The nanobody covers a stretch of a neutral zinc metallopeptidase from Alphaproteobacteria where helices bearing glutamates and histidines meet a loop and a short strand. This surface offers negative charge, exposed backbone and several hydrophobic side chains.

Target sequence: MTAPDLERFDALARAAYQRLPAAFRALCGNVVIHVAEEPEPEILREMGISDPLELSGLFEGVPFGEAEDAAPSHVHLYRRAILAEAAEEGIGLEELVTHVLVHEIGHHFGLSDEDMHAIEEAAE

Starting nanobody: DVQLVESGGGLVQPGGSLRLSCAASGRIRGNYSMGWFRQAPGKEREFIGAIAWINGATYYAVSEKGRFTISRDNSKNTLYLQMNSLRPEDTAVYYCAAMWSFYIDEDPSEYGYWGQGTLVTVSS

In silico complex, binder last:
């Protein structure tokens, strides 16, 4: 009923990731999930974003094949933006968190929209 | 869900200009990227360029740099493609598309939302 606090939101995001199909999680390799209330001010300035509620998620990974191939990928989820989007669209919080995770990661791995949709549906 | 409708296509003489519009059915949220593609008869769909909705940053296919300009009007939920110095080889059906990602990608399979297309014919 009430919106989760940050710690509860973090647990929700981690649980949502674990419900994704095993094949997708194996493809992702080492993924670190970060939650925060909103993006760091430095990120907002660098990206030219005036309203932090407009950014629900951000993927930060090794954009190229670096010599050190063990580096983890980082997915950021922003609680305030996600809660606002869920309320505005009238969709479940868990459903939206799953969507953000799949699409932030899936685009990094070059998955088609059709593939990502199938992964989201299989998470249930 | 976002529904997209292109308009502004038609017949134009070589060397002419044309401006295409893509109207979205609802508010385009900041996590979306929107792009323009075209498909000439018998050819694969070709990426023209895209815009990150959150900050207006644009990216163009190398071959189209300098003749085409992508812009947006956030208050009207509308994406634009300005085409100048048109040539017969620009004859194609032009599509706008959207994907839920801050990152821009040239691969049409990553875009989950598509308009119906608008025909542009460049002929004397």
């Amino acid at each position: 009923m009430t919106a989760p606090d940050l710690e509860r939101f973090d647990a929700l995001a981690r649980a949502a990731y674990q419900r994704l199909p095993a094949a997708f999680r194996a493809l992702c390799g080492n993924v670190v999930i970060h939650v925060a209330e909103e993006p760091e001010p430095e990120i907002l300035r660098e990206m030219g974003i005036s309203d932090p509620l407009e950014l629900s998620g951000l993927f930060e990974g090794v954009p190229f094949g670096e010599a050190e191939d063990a580096a983890p990928s980082h997915v950021h989820l922003y609680r305030r933006a996600i809660l606002a989007e869920a309320a505005e669209e009238g969709i479940g919080l868990e459903e939206l968190v799953t969507h953000v995770l799949v699409h932030e990661i899936g685009h990094h791995f070059g998955l088609s929209d059709e593939d990502m949709h199938a992964i989201e549906e299989a998470a249930e | 869900d976002v529904q997209l409708v292109e308009s502004g296509g038609g017949l134009v003489q070589p060397g002419g200009s044309l401006r295409l519009s893509c109207a979205a059915s609802g508010r385009i949220r900041g996590n979306y990227s929107m792009g323009w593609f075209r498909q000439a008869p018998g050819k694969e769909r070709e990426f023209i360029g895209a815009i990150a909705w959150i900050n207006g940053a644009t990216y163009y296919a190398v071959s189209e740099k300098g003749r085409f300009t992508i812009s947006r009007d956030n208050s009207k939920n509308t994406l634009y493609l300005q085409m100048n110095s048109l040539r017969p080889e620009d004859t194609a059906v032009y599509y706008c598309a959207a994907m839920w990602s801050f990152y821009i990608d040239e691969d049409p399979s990553e875009y989950g939302y598509w308009g119906q297309g608008t025909l542009v014919t460049v002929s004397s």

Every structure and every effect on binding described here is computed, and none is measured. Residues are numbered sequentially along each chain, without an antibody numbering scheme. All edits are in the nanobody, and each candidate is compared with the baseline, the best design up to that point.

Problem. R27 in CDR1 forms salt bridges with target E54 and E88, while G112 in CDR3 grazes target D113. True or false: R27P/G112E would outperform the baseline in binding the target.

Solution. False, it is predicted to underperform badly, with no reliable placement on the target. Proline cannot form the salt bridges, and glutamate brings a negative charge near target D113. Either edit could be responsible.

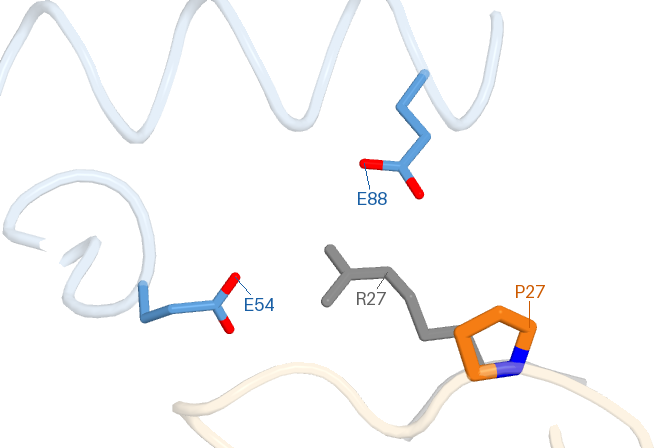
R27P overlaid on the baseline pose near target E54 and E88, with the old side chain gray, the new one orange and target residues blue. In every panel, a dashed line is a polar contact in that particular model; the discussion ignores those that don't recur across predictions.

Problem. F102 in CDR3 rests against target M47. Which direction does binding move with F102L?

Solution. Upward, in the prediction. L102 settles against target L55 and L58, and binder N31 gains a hydrogen bond to the backbone of target G57. The smaller, branched side chain probably fits this hydrophobic patch better than a ring does. F102L joins the baseline.

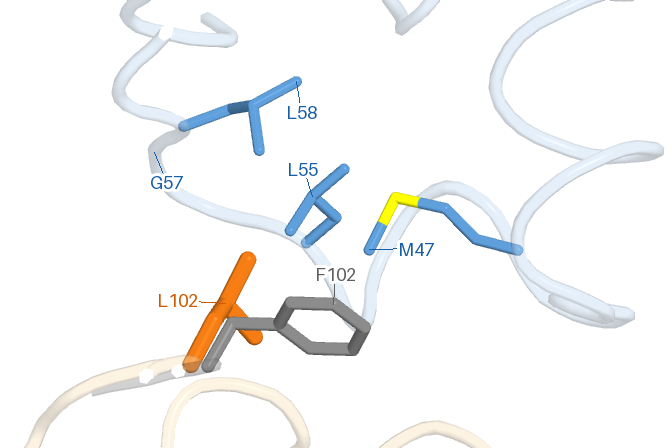
F102L with target M47, L55, G57 and L58.

Problem. N31 in CDR1 lies against target S56 and hydrogen bonds to target E104 and the backbone of S56 and G57. Is binding diminished in the N31R candidate?

Solution. Yes, predicted binding is greatly diminished, and no convincing complex emerges. A positive charge might seem to suit target E104, but arginine is probably too long for a site built on close backbone contacts.

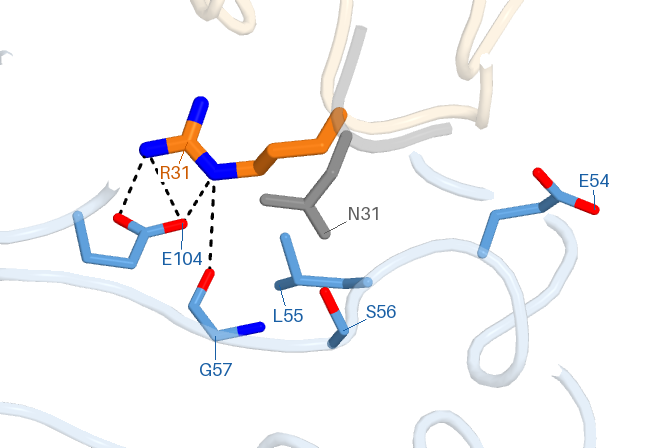
N31R with target E54, L55, S56, G57 and E104.

Problem. N55 in CDR2 hydrogen bonds to the backbone of target M47. True or false: N55L would bind better than the baseline.

Solution. False, it is expected to bind far worse, and its position on the target is uncertain. Leucine is close to asparagine in size but has no amide, which suggests that the hydrogen bond matters here.

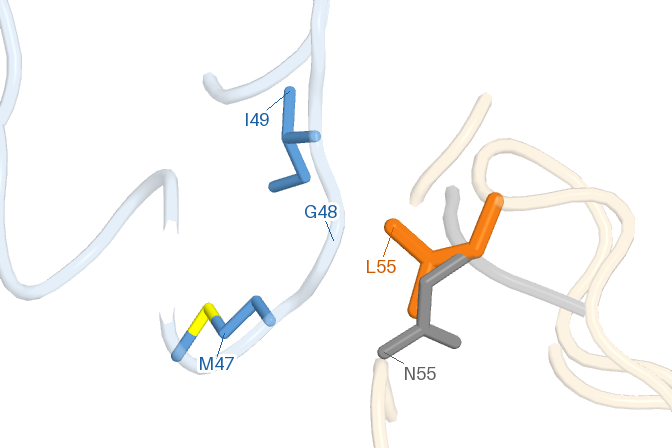
N55L with target M47, G48 and I49.

Problem. A52 in CDR2 makes no lasting contact, and Y103 in CDR3 only brushes target F59. Which way does binding move with A52R/Y103R?

Solution. Steeply downward, by computation, with no dependable pose. The sparse original contacts do not explain this. Arginine may crowd the space around position 52, or the tyrosine may help shape CDR3.

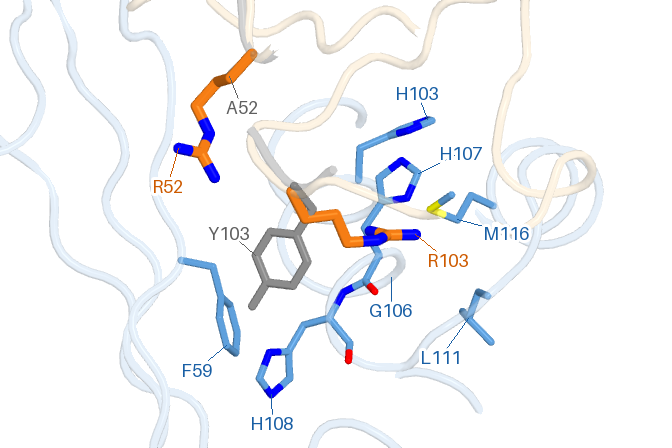
A52R and Y103R overlaid on the baseline pose, with target residues including F59, H103 and H107.

Problem. R27 pairs with target E54 and E88. E110 in CDR3 hydrogen bonds to target H107 and touches both it and target G110. Does R27L/E110R diminish binding?

Solution. Yes, modelled binding falls sharply, and the candidate finds no clear seat. One edit removes a charge that complements the target, and the other reverses a charge beside a histidine. Their shares of the loss cannot be separated.

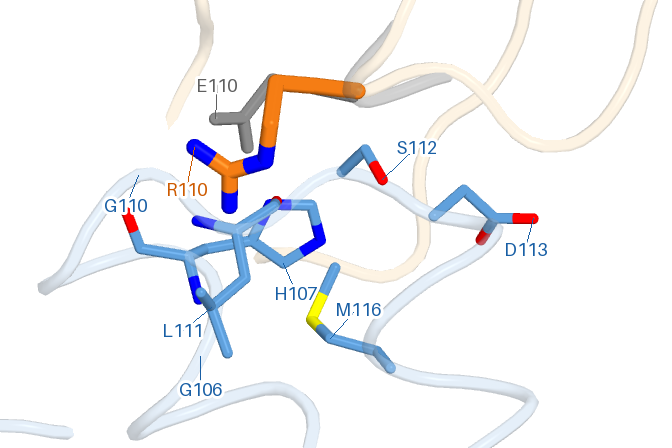
E110R overlaid on the baseline pose, with target residues including H107, G110 and D113.

Problem. N31 hydrogen bonds to target S56, G57 and E104, and S101 in CDR3 sits against target H107. True or false: N31W/S101E would outperform the baseline.

Solution. False, it is predicted to fall far short, without a trustworthy pose. Tryptophan is probably too bulky for the asparagine's site, and glutamate adds negative charge near an acidic surface. Either might be enough.

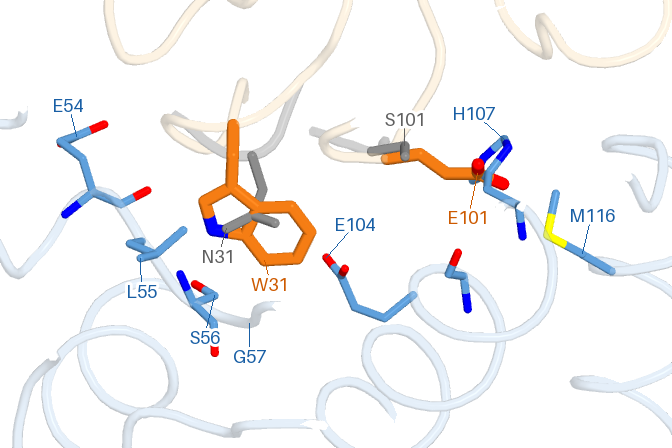
N31W and S101E overlaid on the baseline pose, with target residues including S56, G57, E104 and H107.

Problem. W100 in CDR3 nestles among target S56, H99, V100, H103 and E104. Which direction does binding take with W100L?

Solution. Far downward, in the prediction, and the complex is poorly defined. Leucine keeps the hydrophobic character but probably cannot span the gap from the target's loop to its helix as the broad indole ring does.

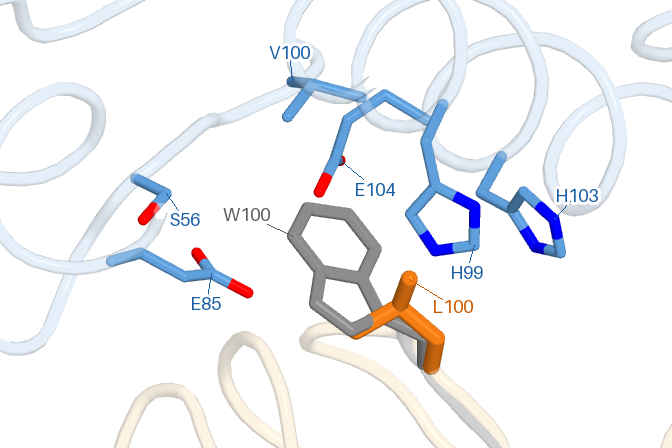
W100L overlaid on the baseline pose, with target S56, E85, H99, V100, H103 and E104.

Problem. The same W100 reaches from target S56 to the helix carrying target H99 and H103. Is binding diminished with W100M?

Solution. Yes, it is expected to be much weaker, again with no settled pose. Methionine is more flexible than leucine, yet it also fails. Together the two candidates suggest that this site needs a flat aromatic ring.

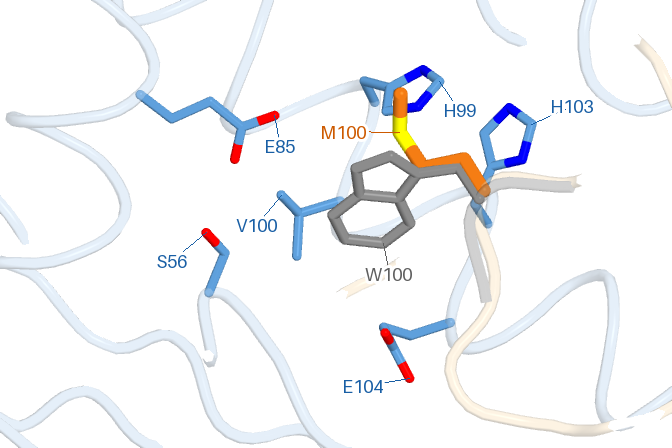
W100M overlaid on the baseline pose, with target S56, E85, H99, V100, H103 and E104.

Problem. N31 makes polar contacts with target E104 and the backbone of target S56 and G57. True or false: N31L would beat the baseline.

Solution. False, its computed binding is far poorer, and it cannot be placed reliably. Leucine roughly preserves size while giving up side-chain hydrogen bonds, so polarity appears essential at this position.

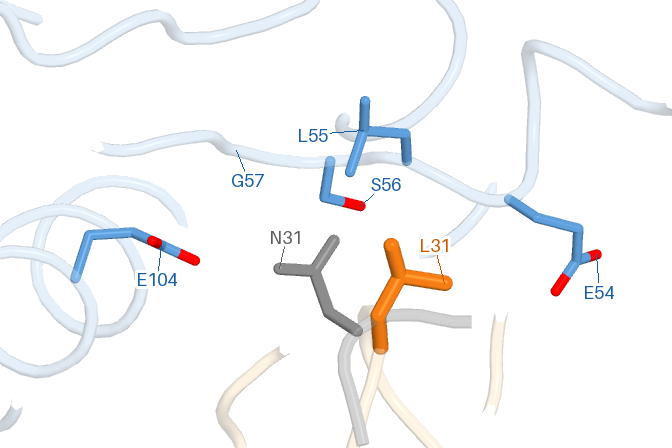
N31L overlaid on the baseline pose, with target E54, L55, S56, G57 and E104.

Problem. N31 touches target S56 amid its hydrogen bonds to target S56, G57 and E104. Which direction does binding move with N31Q?

Solution. Upward, as modelled. Q31 keeps those hydrogen bonds and now also lies against target G57. Binder W100 trades its packing against target E104 for E85, and binder Y103 comes to rest on target H107. Glutamine retains the amide that arginine, tryptophan and leucine lack, and its extra methylene probably fills the site more snugly. N31Q is carried forward.

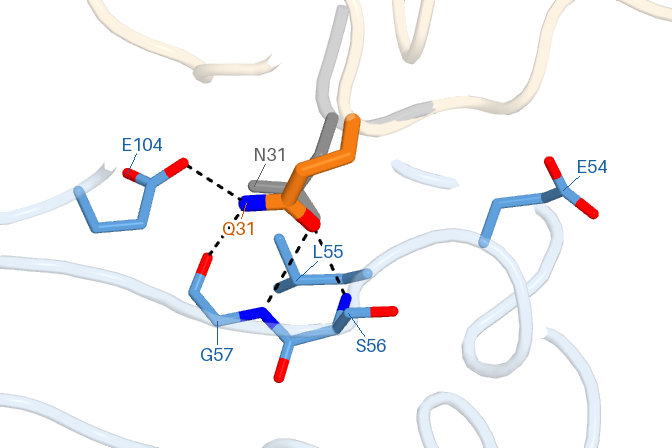
N31Q with target E54, L55, S56, G57 and E104.

Problem. W100 now contacts target S56, E85, H99, V100 and H103, with a hydrogen bond to E85. G112 hardly reaches target D113. Is binding diminished in the W100Y/G112T candidate?

Solution. No, it is predicted to be enhanced. Y100 gives up target S56 but keeps the other contacts, including the hydrogen bond. T112 presses against target D113 and hydrogen bonds to it, and binder L102 regains contact with target L58. Tyrosine, unlike leucine or methionine, preserves a ring and a hydrogen bond donor, while threonine supplies a hydroxyl that glycine lacks. Neither edit can be credited alone, and both enter the baseline.

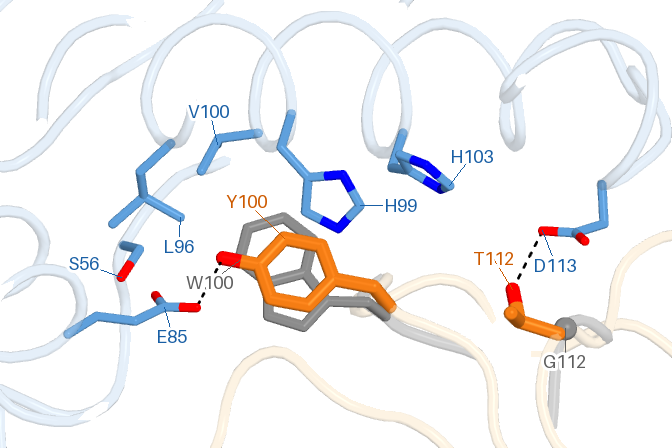
W100Y and G112T with target residues including E85, H99, V100, H103 and D113.

Problem. Y100 hydrogen bonds to target E85 and lies against it and target H99, V100 and H103. S101 touches target H107. True or false: Y100W/S101R would outperform the baseline.

Solution. False, it is expected to do far worse, and no credible pose results. Tryptophan is accommodated in earlier baselines, so suspicion falls mainly on the bulky arginine, though this candidate does not isolate it.

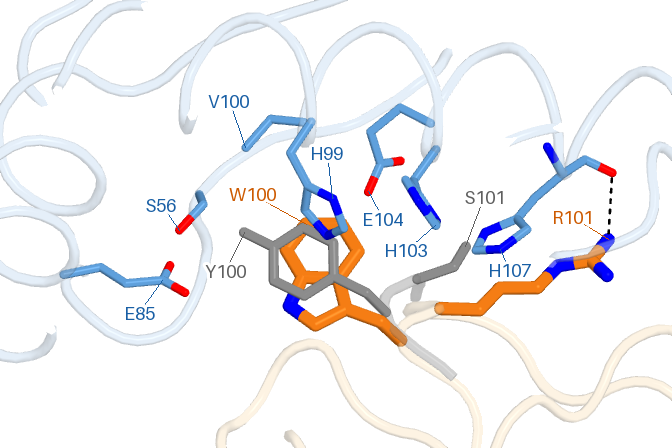
Y100W and S101R with target residues including E85, H99, H103 and H107.

Problem. S101 and Y103 both lean on target H107. Which way does binding go with S101R/Y103G?

Solution. Sharply downward, by prediction. R101 touches target H107 and hydrogen bonds to it, but G103 holds no stable contact. Binder M99 also loses its packing against target H107, and binder E110 against target G110. The new hydrogen bond apparently cannot offset the lost packing, whether arginine's bulk or the missing ring is the cause.

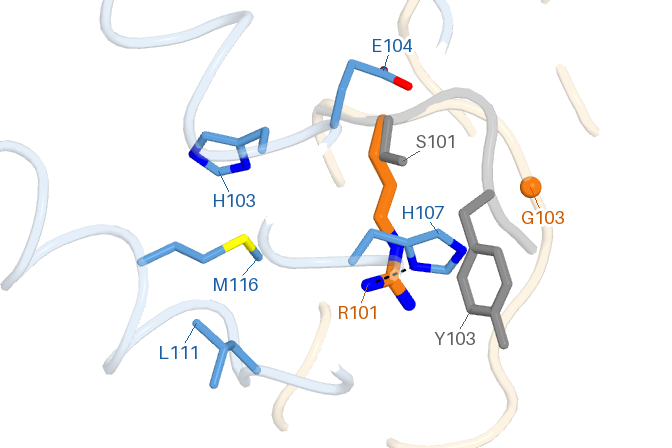
S101R and Y103G with target H103, E104, H107, L111 and M116.

Problem. Y111 in CDR3 makes only glancing contact with target D113. Does Y111F diminish binding?

Solution. No, predicted binding is about the same. F111 still just skims target D113, while binder S109 gains contact with target S112 and binder L102 loses it with target L58. The hydroxyl seems to contribute little. With no clear gain, the baseline keeps Y111.

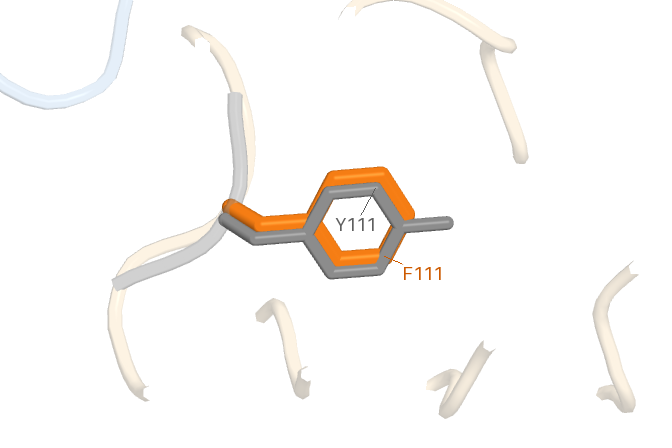
Y111F, with no target residue near enough to be drawn.

Problem. Q31 lies against target S56 and G57 and hydrogen bonds to their backbone and to target E104. Y103 rests on target H107. True or false: Q31I/Y103D would bind better than the baseline.

Solution. False, it is computed to bind far worse, with no well-defined complex. Isoleucine removes the amide, much as leucine does at this position, and aspartate replaces a ring with a negative charge near an acidic surface. Both may contribute.

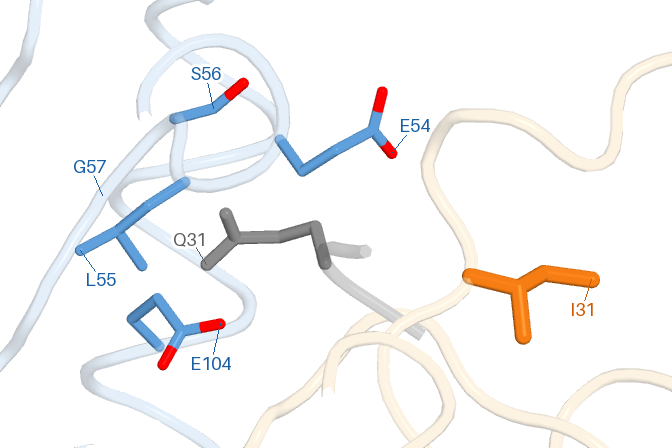
Q31I overlaid on the baseline pose, with target E54, L55, S56, G57 and E104.

Problem. G30 in CDR1 hydrogen bonds through its backbone to target E54. Which direction does binding move with G30H?

Solution. A long way downward, in the prediction, leaving the pose unresolved. Glycine probably permits a close approach or a backbone turn that histidine cannot match.

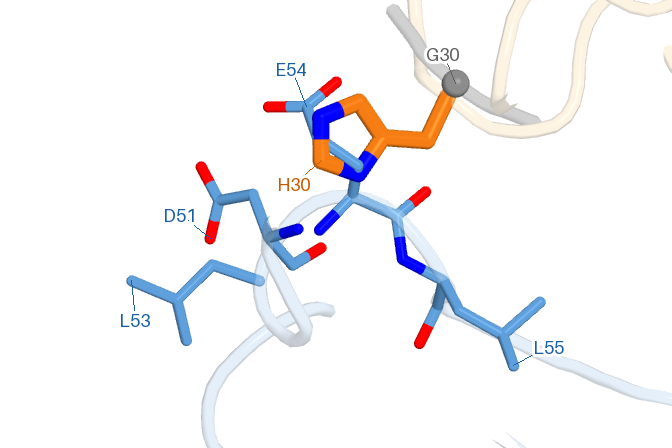
G30H overlaid on the baseline pose, with target D51, L53, E54 and L55.

The best design of the series carries N31Q/W100Y/F102L/G112T. It is predicted to bind far better than the starting nanobody, and its interface is modelled with confidence.

Final sequence: DVQLVESGGGLVQPGGSLRLSCAASGRIRGQYSMGWFRQAPGKEREFIGAIAWINGATYYAVSEKGRFTISRDNSKNTLYLQMNSLRPEDTAVYYCAAMYSLYIDEDPSEYTYWGQGTLVTVSS

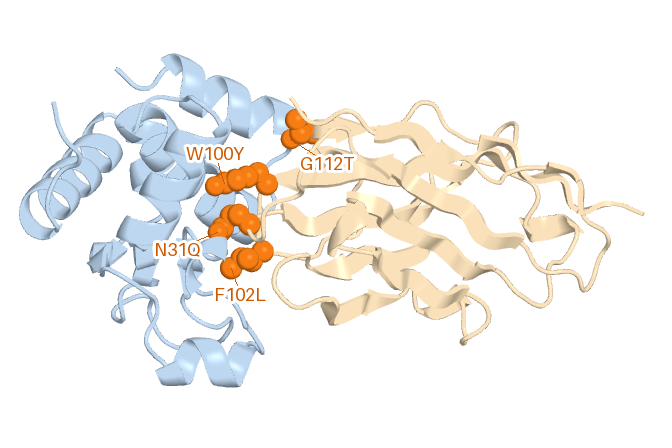
The whole final complex, with the target pale blue, the binder pale orange and the side chains that differ from the start as orange spheres.

At the heart of this interface, the predictions favor an amide at binder position 31, preferably glutamine, to meet target E104 and the backbone of S56 and G57. They favor an aromatic ring with a hydrogen bond donor at position 100, set against target E85, H99, V100 and H103, and leucine at position 102 for target L55 and L58. Glycine at position 30 and asparagine at 55 are best kept.

With less certainty, because the evidence comes from paired edits, they favor arginine at binder position 27 for target E54 and E88, and threonine at 112 for target D113. The same holds for serine at 101, tyrosine at 103 and glutamate at 110, which surround target H107.

The predictions argue against bulky or nonpolar residues at 31, aliphatic residues at 100, and swapping away polar groups that bond to the target's backbone. They also caution against adding arginine simply because the target is acidic: every candidate that introduces one is predicted to bind far worse.